# Mutational analysis of a minibinder against a bacterial DUF3892 domain-containing protein

The target was a DUF3892 domain-containing protein from bacteria.

Target sequence: MVYIDAVHYEKDSYGYEVISHLKWTNTLSEQATQICTKRQMIDFINKNPGCTKTKYYNLWNGWTVGEDVRVVENSYLRTDANGIKADNLGSLPRF

Starting binder sequence: SEDERYARRIARLEDELIASGGRNADELVRRMLRIAAQVKDPALRAYYQREAEQARNFYKQTGQAAQQQ

Predicted complex (target, then binder):
Amino acid sequence: MVYIDAVHYEKDSYGYEVISHLKWTNTLSEQATQICTKRQMIDFINKNPGCTKTKYYNLWNGWTVGEDVRVVENSYLRTDANGIKADNLGSLPRF
Amino acid sequence: SEDERYARRIARLEDELIASGGRNADELVRRMLRIAAQVKDPALRAYYQREAEQARNFYKQTGQAAQQQ
Repeated sequence: MVYIDAVHYEKDSYGYEVISHLKWTNTLSEQATQICTKRQMIDFINKNPGCTKTKYYNLWNGWTVGEDVRVVENSYLRTDANGIKADNLGSLPRF
Repeated sequence: SEDERYARRIARLEDELIASGGRNADELVRRMLRIAAQVKDPALRAYYQREAEQARNFYKQTGQAAQQQ
């Protein structure tokens, strides 16, 4: 299981924010310190369906499992199943 | 420019790394680092070195955790 707990955005040529990198870990209870590119995460998810989730920290529950992460059009990462052609990993903190 | 040539070679190695699913990650990353060391712009050199190290860690750790086969 791979957990994503932070997202780095960069602006594209039109000024829109897109995911460039993600912080990931194999361990739910630890803040992620490893970084990968969006392209690497897309490749992993395509080869390992069901093995990637977001995770969130809150003061009441600590680290809690978020939502499954899926790929849209081999280009976008989303937590919902609506097929929208844009990145959306919910409200993960930025780094 | 010379740094542009290095960048294109690194990009091809990244394509190969993804296509192989990380099976030759150690070799490909070593080649990426060797090319990155020749980059003249220090900020760009540090960027490519950091990217190569992050890729090594990603494929090493996700390959073991994901039970890839």

All structures and binding outcomes described here came from computation, not from experiment.

## Contacts along the target's helix

The first mutant, Gln64 to Met in binder helix 4, came out ahead of the starting design in the prediction and became the incumbent. Gln64 had made no stable contact, whereas methionine lay against target Asp43 and Phe44, and binder Gln67 gained a hydrogen bond to target Asn48. A flexible, nonpolar side chain probably suited the Phe44 ring better than an amide did.

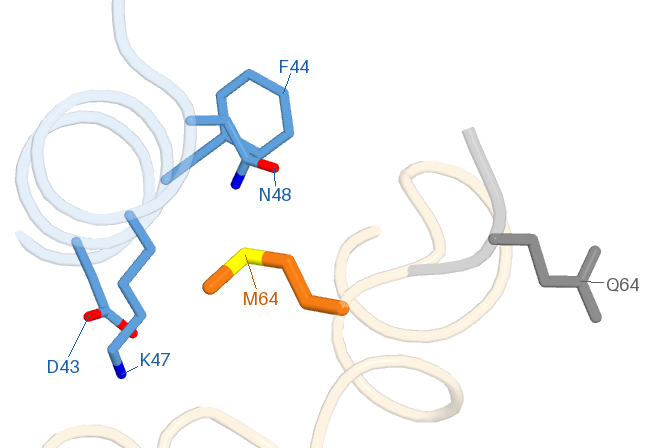
Gln64 to Met, with the old binder laid onto the new pose, showing the old side chain in gray, the new in orange, and target Asp43, Phe44, Lys47 and Asn48 in blue. In every panel, a dashed line is a polar contact in that particular model; the discussion ignores those that don't recur across predictions.

Predicted affinity fell sharply when Asp15 to Asn and Ile18 to Leu in helix 1 were combined with Asn57 to Asp in helix 3. In the incumbent, Asp15 formed a salt bridge with target Arg39, Ile18 rested against target Arg39, Gln40 and Asp43, and Asn57 hydrogen-bonded to target Gln34. The mutant could not be placed reliably on the target. Neutralizing the partner of Arg39 was one plausible cause, but the three effects could not be separated.

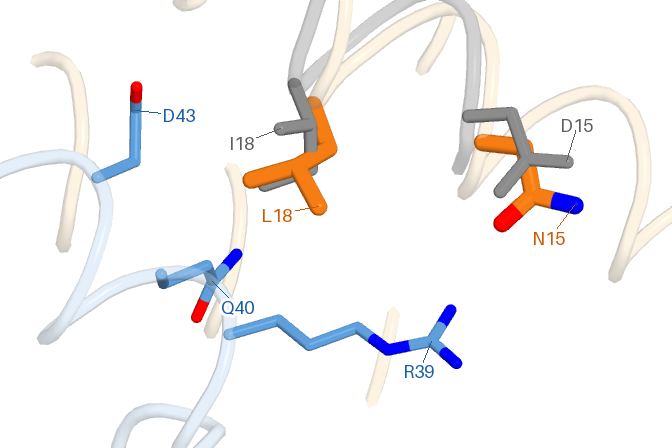
Ile18 to Leu and Asp15 to Asn, with target Arg39, Gln40 and Asp43.

Tyr59 to Gln, in helix 3, was computed to be strongly unfavorable. The tyrosine had leaned on target Gln40 and hydrogen-bonded to target Asp43, and without it the binding mode became uncertain. Glutamine can also form hydrogen bonds, which suggested that the broad aromatic surface was the greater loss.

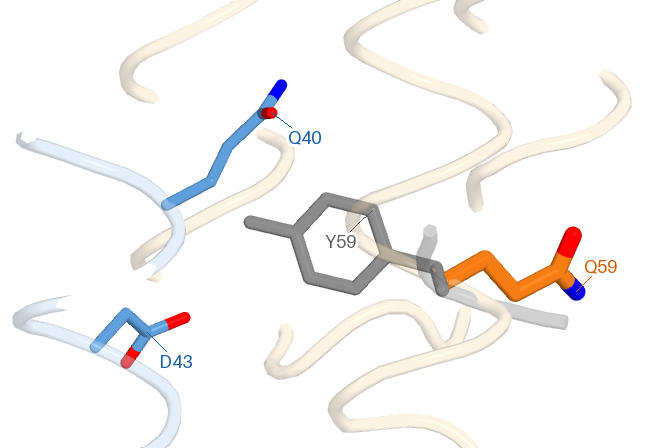
Tyr59 to Gln, with the mutant laid onto the earlier pose beside target Gln40 and Asp43.

With Ile18 to Phe, Ala55 to Ser and Gln68 to Asn together, predicted affinity rose, and all three were carried forward. Phe18 lay against target Arg39 and Asp43 but no longer Gln40. In helix 3, Ser55 hydrogen-bonded to Gln40, which alanine had only grazed. In helix 4, Asn68 had no lasting contact where glutamine had brushed target Lys47.

Elsewhere, binder Glu14 gained a backbone hydrogen bond to Arg39 and binder Asn57 settled against target Gln34, while binder Glu51 lost its packing with target His21. The larger ring and the new hydroxyl were both plausible contributors, though neither was introduced alone.

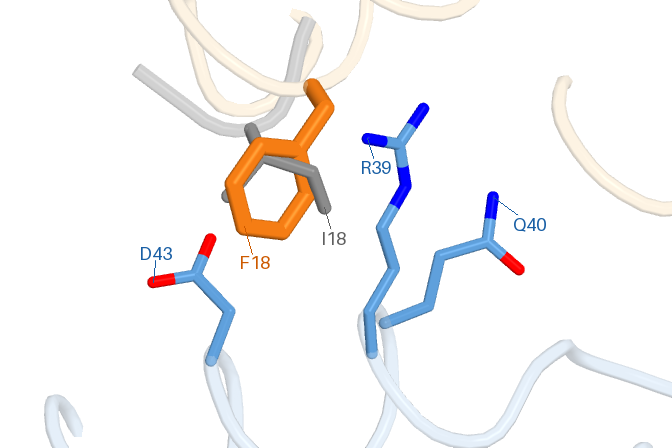
Ile18 to Phe, with target Arg39, Gln40 and Asp43.

## The aromatic center and the salt bridge

The Phe58 to Gln mutant came out far behind in the prediction. From helix 3, Phe58 had reached across target Trp24 and Cys36 in the strands and Gln40, Met41 and Phe44 in the helix. No dependable pose emerged with glutamine, presumably because a polar amide was a poor substitute for a ring on this largely hydrophobic patch.

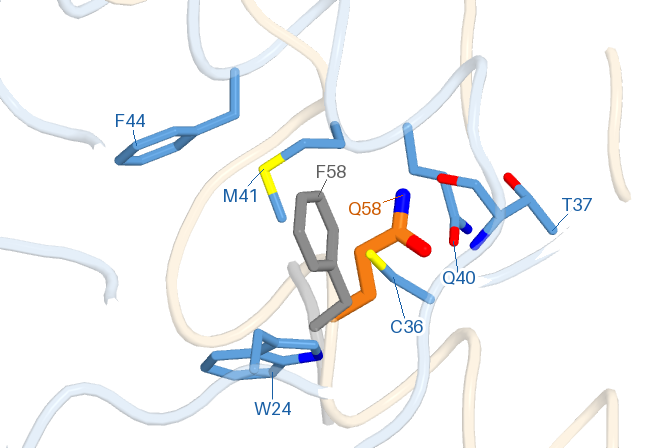
Phe58 to Gln, with the mutant laid onto the earlier pose among target Trp24, Cys36, Thr37, Gln40, Met41 and Phe44.

Asp15 to Glu left predicted affinity essentially unchanged, and Asp15 was retained. The longer acid preserved the salt bridge with target Arg39, although the backbone hydrogen bond between binder Glu14 and that arginine disappeared. The flexible arginine apparently accommodated a carboxylate at either reach.

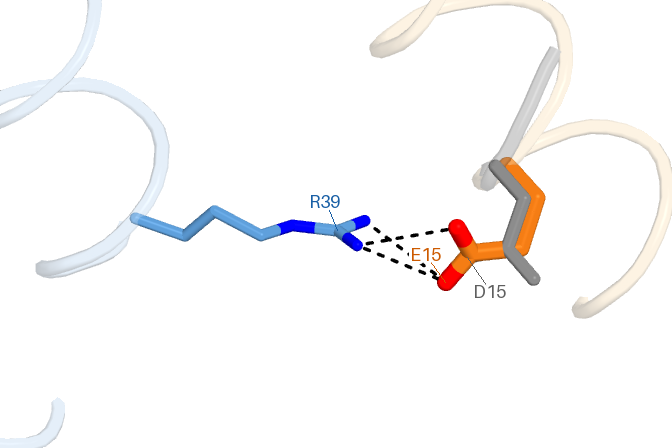
Asp15 to Glu, with target Arg39.

A steep fall in predicted affinity followed Tyr59 to Asn. The incumbent's ring rested on target Gln40, whereas the mutant had no well-defined position on the target. Both amides tried here had thus fared poorly, consistent with a need for tyrosine's size or flat surface.

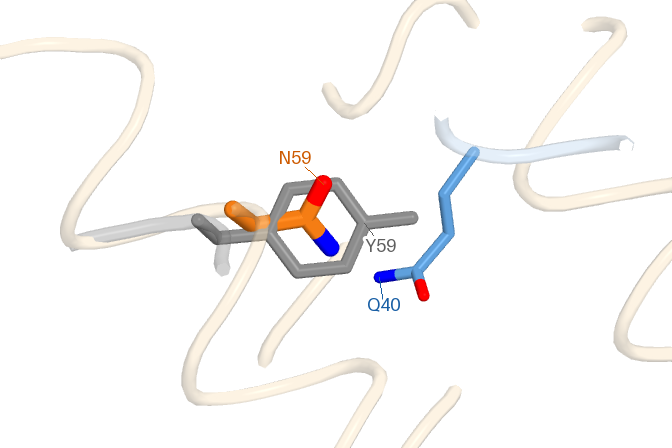
Tyr59 to Asn, with target Gln40.

## The target's strands and the binder's periphery

Tyr47 to Phe, in helix 3, was computed to be about neutral and was not kept. Tyrosine had only skimmed target His21, and phenylalanine made no persistent contact, so the hydroxyl appeared to add little at this edge.

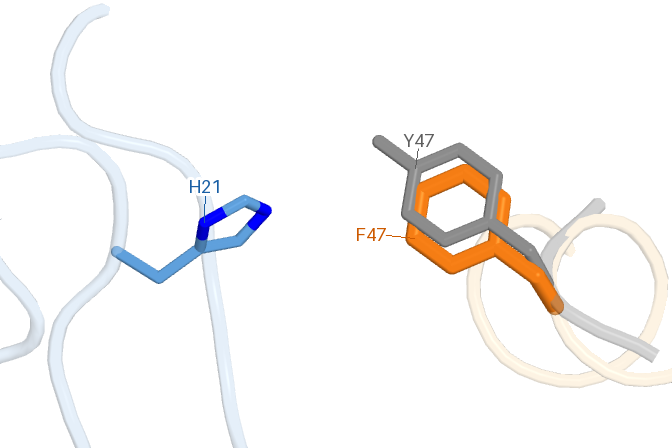
Tyr47 to Phe, with target His21.

Met32 to Ile, in helix 2, was computed to be favorable and gave a new incumbent. Neither residue had steady contact with the target, so the contacts did not explain the gain. An effect on the packing of the binder's own helices was possible but remained conjecture.

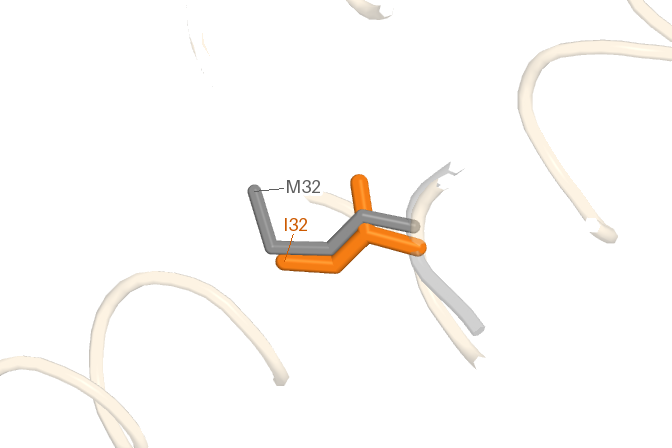
Met32 to Ile, with no target residue close enough to be drawn.

Predicted affinity fell with Gln54 to Met in helix 3. Both side chains lay against Ile35 on a target strand, but binder Asn57 lost its packing against the adjacent Gln34. Although methionine is a natural chemical match for isoleucine, it found no new partner here and may have disturbed the neighboring fit.

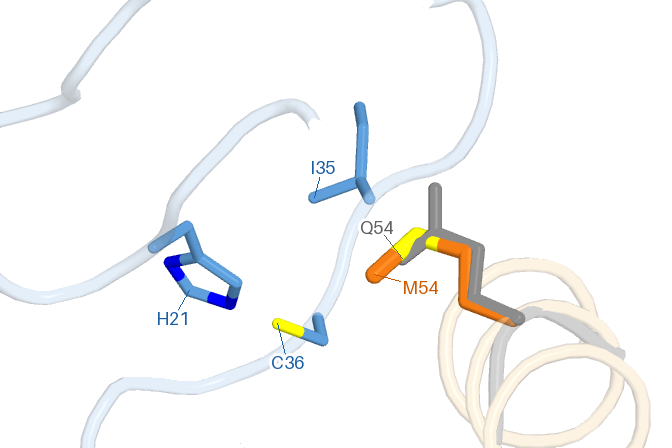
Gln54 to Met, with target His21, Ile35 and Cys36.

## The surface around target Asp43 and Phe44

Met64 to Arg came out far behind the incumbent in the prediction. Methionine's contacts with target Asp43 and Phe44 vanished, as did the hydrogen bond from binder Gln67 to target Asn48. Arginine might have paired with Asp43, yet it formed no stable contact at all, suggesting that nonpolar packing was what held this part of helix 4 in place.

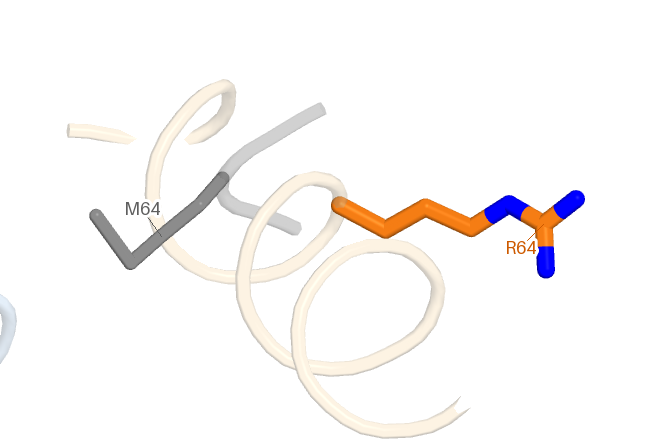
Met64 to Arg, with the old binder laid onto the new pose and no target residue near enough to be drawn.

Phe18 to Val, in helix 1, was computed to be unfavorable. Valine still met target Arg39 but no longer reached Asp43, and the backbone hydrogen bond between binder Glu14 and Arg39 was lost. The short side chain was probably unable to span this turn of the target's helix.

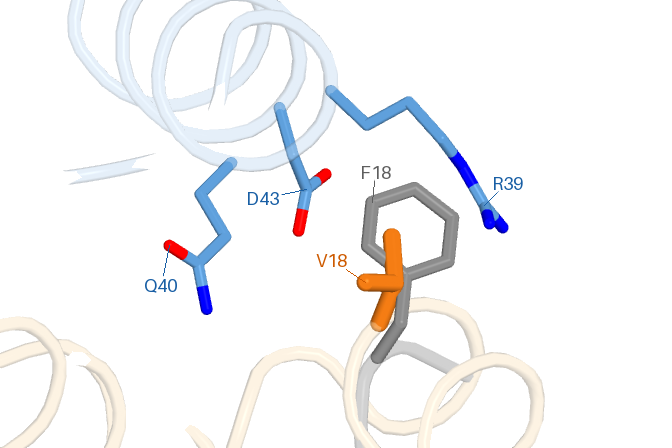
Phe18 to Val, with target Arg39, Gln40 and Asp43.

With Met64 to Glu, predicted affinity dropped steeply. Glutamate kept none of methionine's packing against target Asp43 and Phe44, while binder Gln67 lost its bond to target Asn48 and binder Phe58 lost contact with target Met41. Repulsion from Asp43 may have contributed, but the similar result with arginine pointed to a site that disfavored charge of either sign.

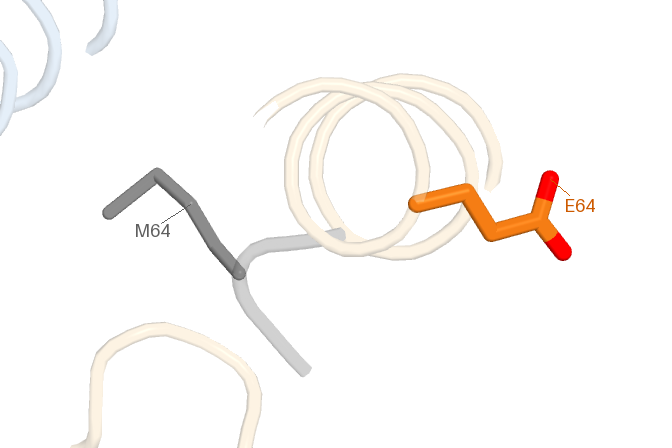
Met64 to Glu, with the old binder laid onto the new pose and no target residue within drawing range.

The combination of Glu51 to Leu, Met64 to Lys and Asn68 to Gln was computed to be highly unfavorable. In the incumbent, Glu51 in helix 3 hydrogen-bonded to target His21, Met64 covered target Asp43 and Phe44, and Asn68 made at most glancing contact with target Lys47. The mutant gave no trustworthy pose. Lys64 was a likely cause, given the other charged replacements there, but its effect was not isolated.

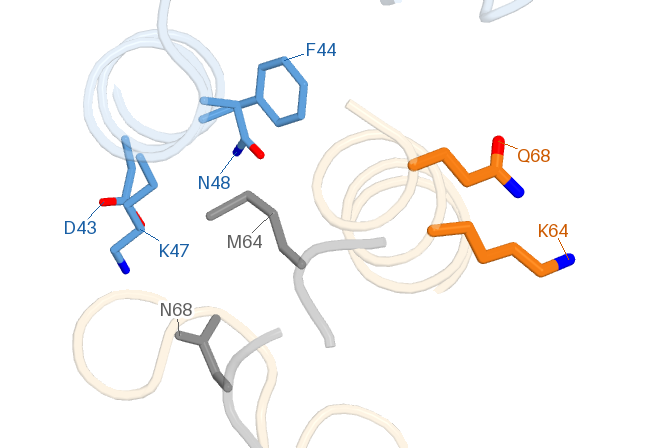
Met64 to Lys and Asn68 to Gln, with the mutant laid onto the earlier pose near target Asp43, Phe44, Lys47 and Asn48.

Gln67 to Leu, in helix 4, brought a large fall in predicted affinity. Glutamine had hydrogen-bonded to Asn48 in a target loop, whereas leucine, whose side chain cannot do so, merely brushed target Lys47 and Asn48. This polar edge seemed to require a polar partner.

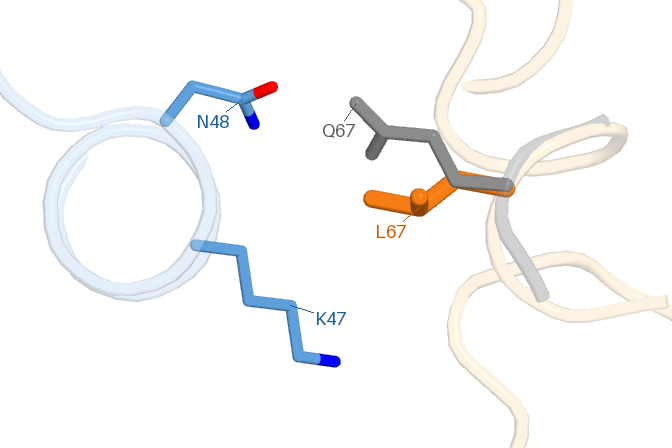
Gln67 to Leu, with target Lys47 and Asn48.

Thr62 to Leu, in helix 3, came out behind in the prediction. Leucine kept threonine's contacts with target Trp24 and Phe44 and also reached target Val2. However, binder Phe58 lost its packing against target Met41 and Phe44, and binder Met64 lost contact with target Asp43. The extra bulk probably gained its contact by displacing better-placed neighbors.

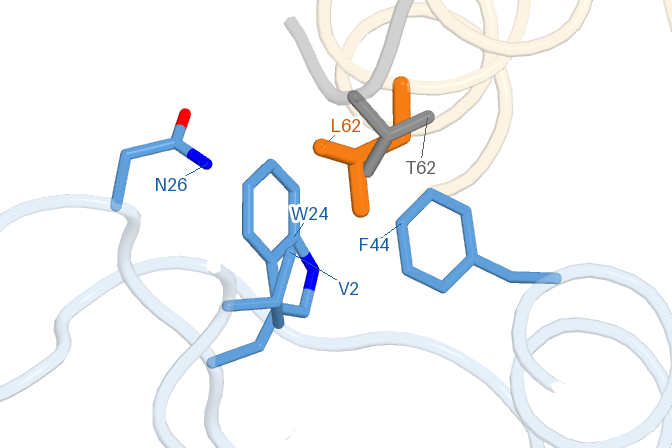
Thr62 to Leu, with target Val2, Trp24, Asn26 and Phe44.

## The whole interface

The best design carried Gln64 to Met, Ile18 to Phe, Ala55 to Ser, Gln68 to Asn and Met32 to Ile. It came out far ahead of the starting design in the prediction, with a confidently modelled interface.

Final binder sequence: SEDERYARRIARLEDELFASGGRNADELVRRILRIAAQVKDPALRAYYQREAEQSRNFYKQTGMAAQNQ

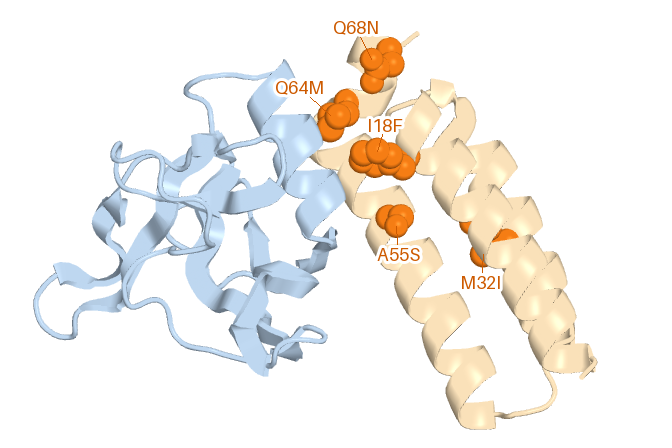
The final complex, with the target in pale blue, the binder in pale orange, and side chains that differ from the start as orange spheres.

The predictions favored a binder that covered the target's Trp24, Met41 and Phe44 patch with an aromatic Phe58, flanked by a compact Thr62 and a nonpolar Met64. Along the target's helix, they favored the Tyr59 ring against Gln40 and a hydrophobic residue at binder position 18 large enough to reach both Arg39 and Asp43. Either acid at position 15 served as a partner for Arg39.

Hydrogen bonds surrounded this center. The best supported joined binder Gln67 to target Asn48, while those from binder Glu51, Ser55 and Asn57 to target His21, Gln40 and Gln34, respectively, were never tested singly. Away from the interface, isoleucine was preferred to methionine at position 32 for reasons the contacts did not reveal.

The predictions disfavored amides at binder positions 58 and 59, charge at 64, a side chain as short as valine at 18, leucine's added bulk at 62, and the hydrophobic replacements tried for Gln54 and Gln67.